Biochemist: The target is a BlaI/MecI/CopY family transcriptional regulator from Spiroplasma, possibly just one domain of it: MEQIKILEIINRWGYLNTEQIALLLNKNNATVDTLIRILNNKKLIRVDQLTKKNIYTLSSLGNRKLGKKSKNIRINYNRLGAKLR

The starting nanobody, numbered sequentially along the chain, is: QVQLQESGGGLVQPGGSLRLSCAASGSIRSIALMGWYRQAPGKQREQVATITDGGTINYADSVKGRFTISRDNAKNTVYLQMNSLKPEDTAVYYCNALYRDSYGNPQTSWGQGTQVTVSS

Structural biologist: Every structure and outcome here comes from computation, with no affinity measured.

Biochemist: The first step is T108H, in the binder's CDR3. What does it do?

Structural biologist: Thr108 hydrogen-bonds to the target's Gln20. With histidine, predicted binding is about the same. His108 hydrogen-bonds to the target's Glu19 instead and lies against Glu19, Gln20 and Leu23. The new contacts may simply offset the lost bond. The starting design remains the template, our running best.

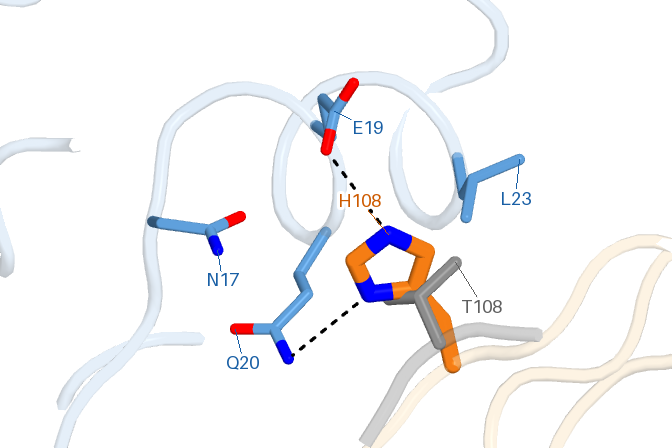
T108H near the target's Glu19, Gln20 and Leu23, with the old side chain gray, the new one orange and target residues blue. These views use one predicted model apiece and draw its polar contacts as dashes; the text goes by what most predictions agree on, which may be fewer bonds.

Biochemist: What about L33F, Y103A and P106R together?

Structural biologist: Leu33 in CDR1 rests on the target's Leu23. In CDR3, Tyr103 meets the target's Arg79, and Pro106 sits against its Trp13, Tyr15 and Leu16. This variant is predicted to bind worse and has no reliable placement. Burying a charge among those hydrophobic residues could be costly, but the edits can't be separated.

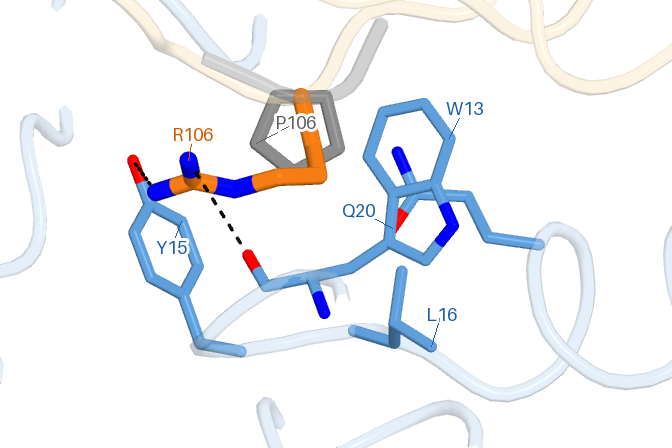
P106R beside the target's Trp13, Tyr15, Leu16 and Gln20.

Biochemist: And Y103R alone, replacing the ring that lies against the target's Arg79?

Structural biologist: Predicted binding hardly moves, so the template stays. Arg103 finds no lasting contact with the target, which suggests the tyrosine contributes little here.

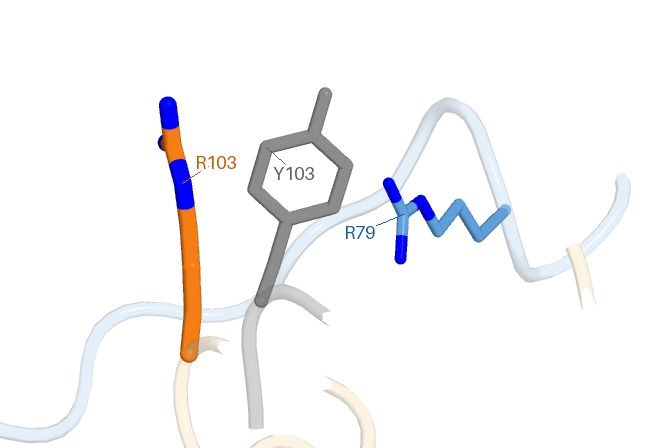
Y103R and the target's Arg79.

Biochemist: Suppose two CDR3 neighbors trade side chains, Y99R and R100Y.

Structural biologist: Tyr99 only grazes the target's Trp13, while Arg100 lies against that ring and hydrogen-bonds to the backbone of the target's Arg12. The swap is predicted to bind far worse, with no dependable pose. Tyrosine may be unable to reproduce arginine's long reach to the backbone, though Y99R could also contribute.

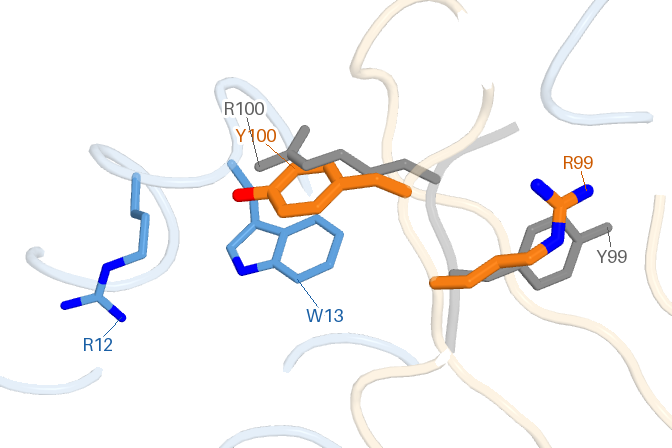
R100Y and Y99R near the target's Arg12 and Trp13.

Biochemist: How do N58Q, L98Y and P106Y fare?

Structural biologist: Asn58 in CDR2 touches the target's Asn26. Leu98 nestles against the target's Trp13, Gln20 and Leu24, and Pro106 against Trp13, Tyr15 and Leu16. The model has this combination binding far worse and cannot place it with confidence. Bulky rings might crowd the area around Trp13, although no edit is isolated.

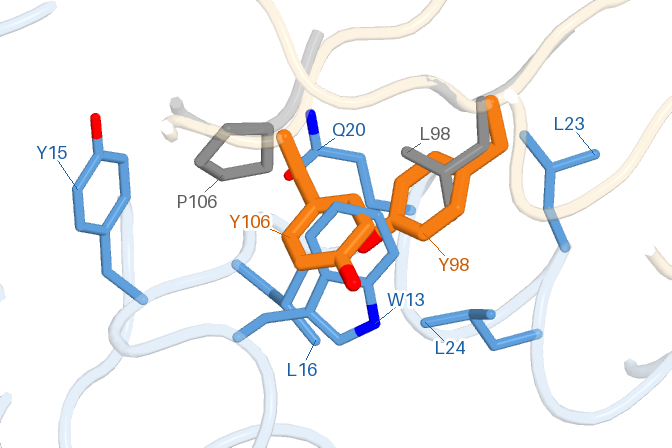
P106Y and L98Y, laid onto the template's pose, near the target's Trp13, Tyr15, Gln20 and Leu24.

Biochemist: Next is a run of aromatics: N105W, P106F and Q107Y.

Structural biologist: Asn105 hydrogen-bonds to the target's Tyr15, Pro106 occupies its hydrophobic patch, and Gln107 brushes the target's Gln20 and Arg79. The result is predicted to bind worse, and its position is uncertain. Proline restricts a backbone, so replacing it and adding this much bulk may reshape the loop.

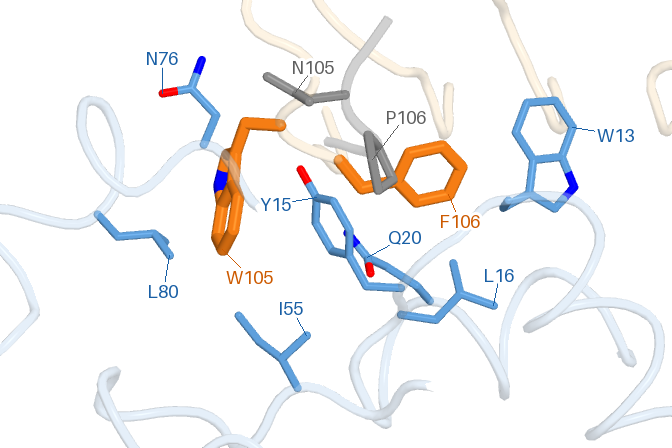
P106F and N105W with the target's Trp13, Tyr15, Leu16 and Asn76.

Biochemist: What happens with L33I and N58H?

Structural biologist: Leu33 contacts the target's Leu23, and Asn58 its Asn26. This pair is predicted to bind better and becomes the template. Ile33 reaches both Leu23 and Leu24, and His58 adds a hydrogen bond to Asn26. Isoleucine's earlier branch point may fit the leucines more closely, but either edit could be responsible. The gain comes despite the binder's Asn105 losing its bond to Tyr15, and Pro106 its contact with Leu16.

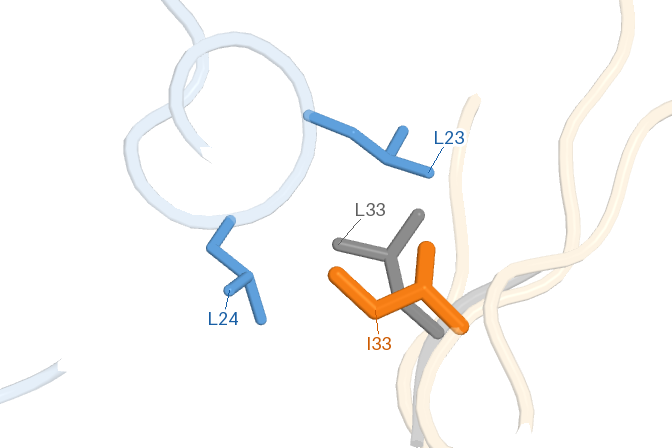
L33I against the target's Leu23 and Leu24.

Biochemist: On that template, what does Y103W do?

Structural biologist: Tyr103 still leans on the target's Arg79. Tryptophan leaves predicted binding essentially unchanged and isn't kept. Like arginine before it, it makes no stable target contact, so a larger ring alone seems to offer nothing.

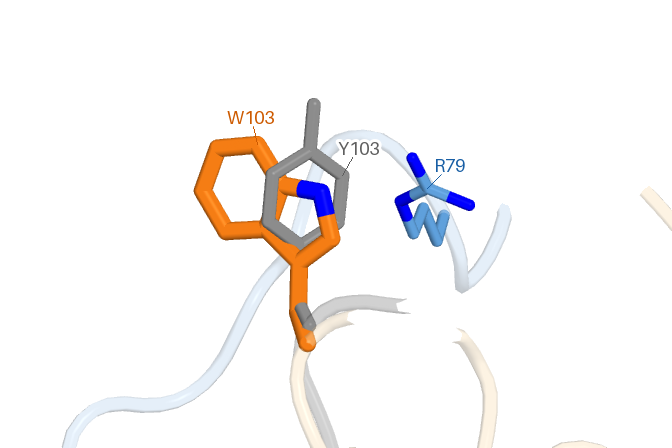
Y103W and the target's Arg79.

Biochemist: And Y103W combined with N105G and Q107N?

Structural biologist: Besides Tyr103 on Arg79, Asn105 now only skims the target's Tyr15, Arg74 and Asn76, and Gln107 its Gln20 and Arg79. The combination is predicted to bind better, so all three edits enter the template. Trp103 settles against the target's Asn76, and Pro106 regains Leu16, while Gly105 and Asn107 make only glancing contact. Since tryptophan alone was neutral, the smaller neighbors probably matter, perhaps by letting the loop seat differently.

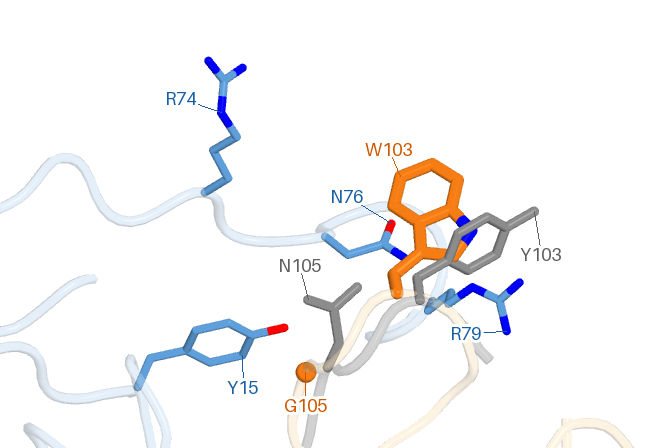
Y103W and N105G near the target's Tyr15, Arg74, Asn76 and Arg79.

Biochemist: Staying in CDR3, what about L98V, Y99Q and D101K?

Structural biologist: Leu98 contacts the target's Trp13, Gln20 and Leu24, Tyr99 is at the edge of Trp13, and Asp101 lies against the target's Arg79. Far worse binding is predicted, without a trustworthy pose. Valine could leave a gap, and lysine could repel Arg79, but their shares are unknown.

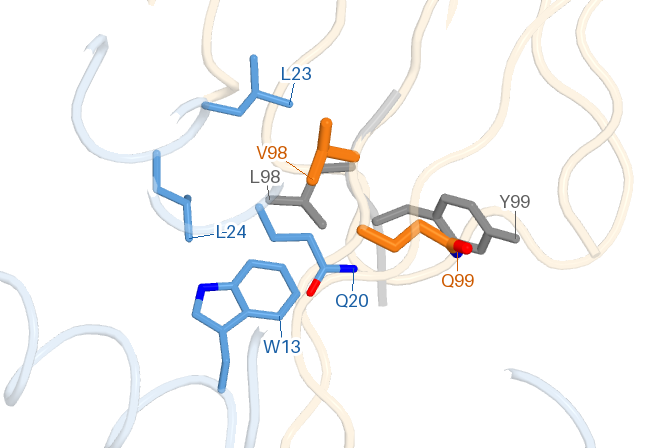
L98V and Y99Q, laid onto the template's pose, by the target's Trp13, Gln20, Leu23 and Leu24.

Biochemist: What does G105F do by itself?

Structural biologist: Gly105 has only a faint contact with the target's Tyr15. With phenylalanine, the design is predicted to bind worse, so glycine stays. The ring does pack against the target's Tyr15 and Asn76, and the binder's Asn107 gains a hydrogen bond to the backbone of Arg79. But Pro106 loses Leu16. The bulk may shift the loop, costing more than the added contacts return.

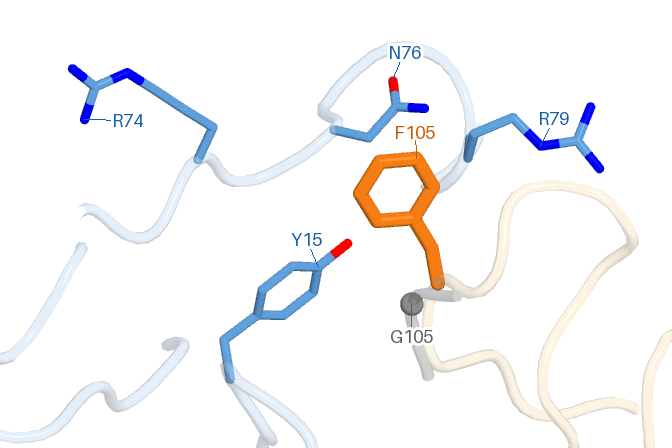
G105F among the target's Tyr15, Arg74, Asn76 and Arg79.

Biochemist: Then T108V, at the threonine that hydrogen-bonds to the target's Gln20?

Structural biologist: It is predicted to bind better, and valine joins the template. Val108 gives up that bond and packs against the target's Glu19 and Leu23. The binder's Leu98 now reaches Leu23 too, and Pro106 reaches Gln20. Valine has threonine's shape with a methyl replacing the hydroxyl, so a compact nonpolar group seems to suit this spot. Histidine reached the same residues without benefit, perhaps because it is larger and more polar.

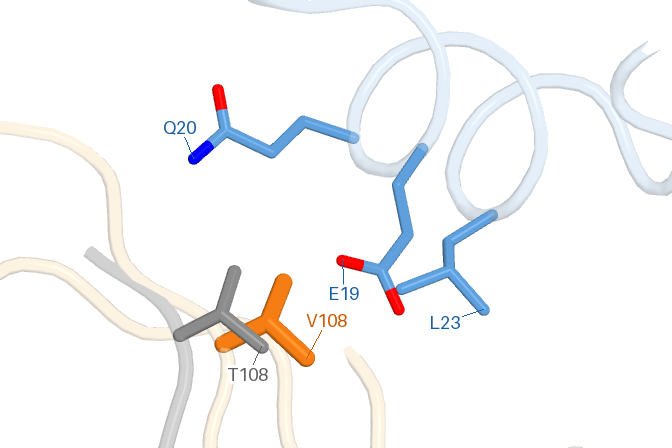
T108V beside the target's Glu19, Gln20 and Leu23.

Biochemist: What if H58N restores the original residue?

Structural biologist: His58 touches and hydrogen-bonds to the target's Asn26. The reversal makes little predicted difference, and the template keeps histidine. Asn58 now makes the same contacts, and the backbone of the binder's Pro106 gains a hydrogen bond to Gln20. This hints that L33I drove the earlier pair's gain, though the template has changed since.

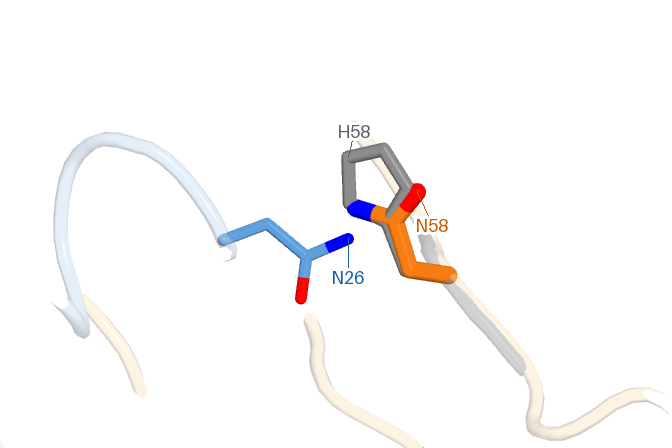
H58N next to the target's Asn26.

Biochemist: How about A32I, R100K and S102K?

Structural biologist: Ala32 in CDR1 and Arg100 both contact the target's Trp13, with Arg100 also bonded to the backbone of Arg12. Ser102 scarcely meets the target's Arg79. These edits are predicted to bind far worse, and no clear pose emerges. Isoleucine might crowd Trp13, Lys100 lacks arginine's flat hydrogen-bonding group, and Lys102 brings positive charge near Arg79. Any of these could be the cause.

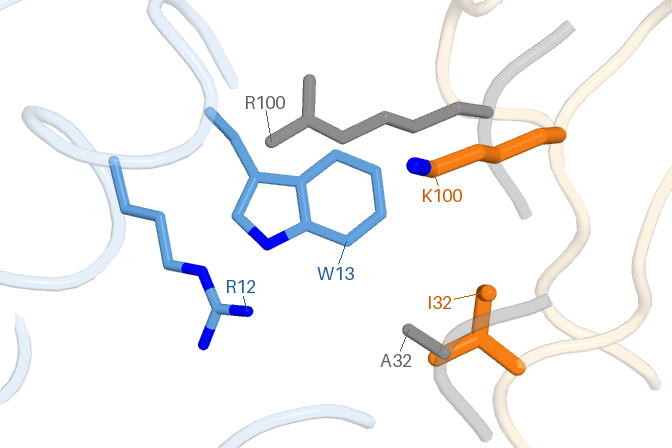
R100K and A32I near the target's Arg12 and Trp13.

Biochemist: And P106R, this time alone?

Structural biologist: Pro106 now sits against the target's Trp13, Tyr15, Leu16 and Gln20. Arginine there is predicted to bind far worse, leaving no credible placement. Here the loss belongs to one edit. A long, charged chain probably suits this largely hydrophobic patch poorly, and since the variants carrying tyrosine or phenylalanine also lost ground, proline's compact, rigid ring may be what matters.

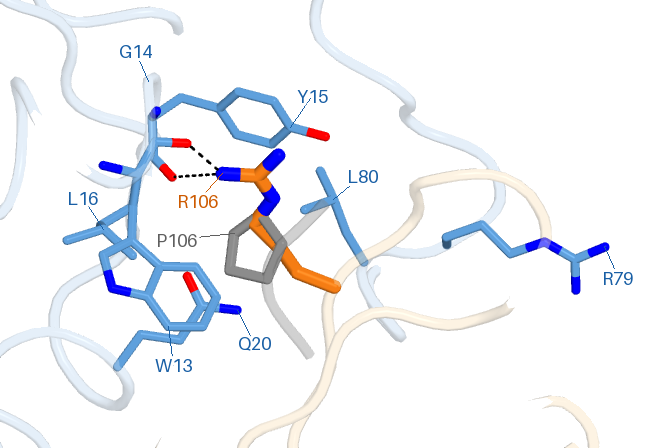
P106R surrounded by the target's Trp13, Tyr15, Leu16 and Gln20.

Biochemist: What comes of I33V, R100S and V108D?

Structural biologist: Ile33 covers the target's Leu23 and Leu24, Arg100 engages its Arg12 and Trp13, and Val108 rests on its Glu19 and Leu23. The prediction is far worse binding, with the pose unresolved. The shorter side chains at 33 and 100 may lose their reach, and aspartate would put a negative charge beside Glu19. The effects can't be untangled.

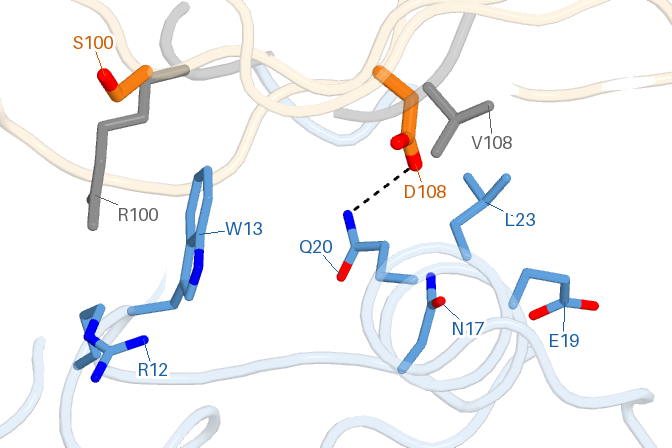
V108D and R100S with the target's Arg12, Trp13, Glu19 and Leu23.

Biochemist: Which design comes out best overall?

Structural biologist: The template carrying L33I, N58H, Y103W, N105G, Q107N and T108V. It is predicted to bind far better than the start, though confidence in its interface is only moderate. Its sequence is: QVQLQESGGGLVQPGGSLRLSCAASGSIRSIAIMGWYRQAPGKQREQVATITDGGTIHYADSVKGRFTISRDNAKNTVYLQMNSLKPEDTAVYYCNALYRDSWGGPNVSWGQGTQVTVSS

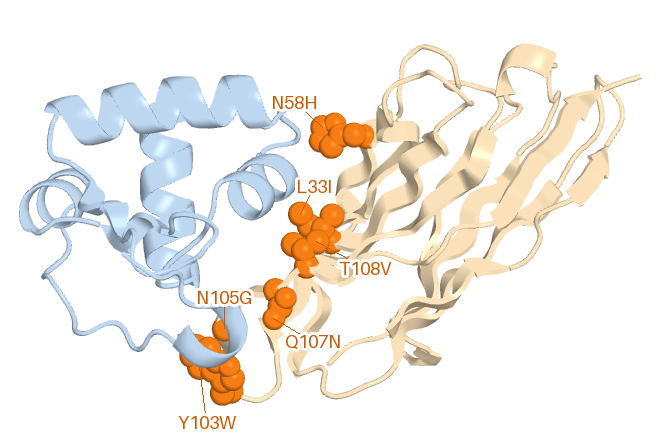
The final complex, with the target pale blue, the binder pale orange and the side chains that differ from the start as orange spheres.

Biochemist: So what does this target want from a binder?

Structural biologist: The predictions favor compact nonpolar side chains over the target's Trp13, Leu16, Leu23 and Leu24, supplied by the binder's Ala32, Ile33, Leu98, Pro106 and Val108. Support is most direct for proline at 106 and valine at 108.

Polar contacts surround that core. The binder's Arg100 bonds to the backbone of Arg12, Asp101 forms a salt bridge with Arg79, and framework Trp110 bonds to Glu19. Framework Gln47 and either histidine or asparagine at 58 hold the target's Asn26. Trp103 lies against the target's Tyr15, Ile75, Asn76 and Arg79 in the final model, but features in a gain only alongside Gly105 and Asn107.

The predictions argue against arginine at 106 and a bulky ring at 105. Less certainly, because those edits came in groups, they discourage aromatics at 106, resizing Leu98, replacing Arg100, and placing like charges beside the target's Glu19 or Arg79.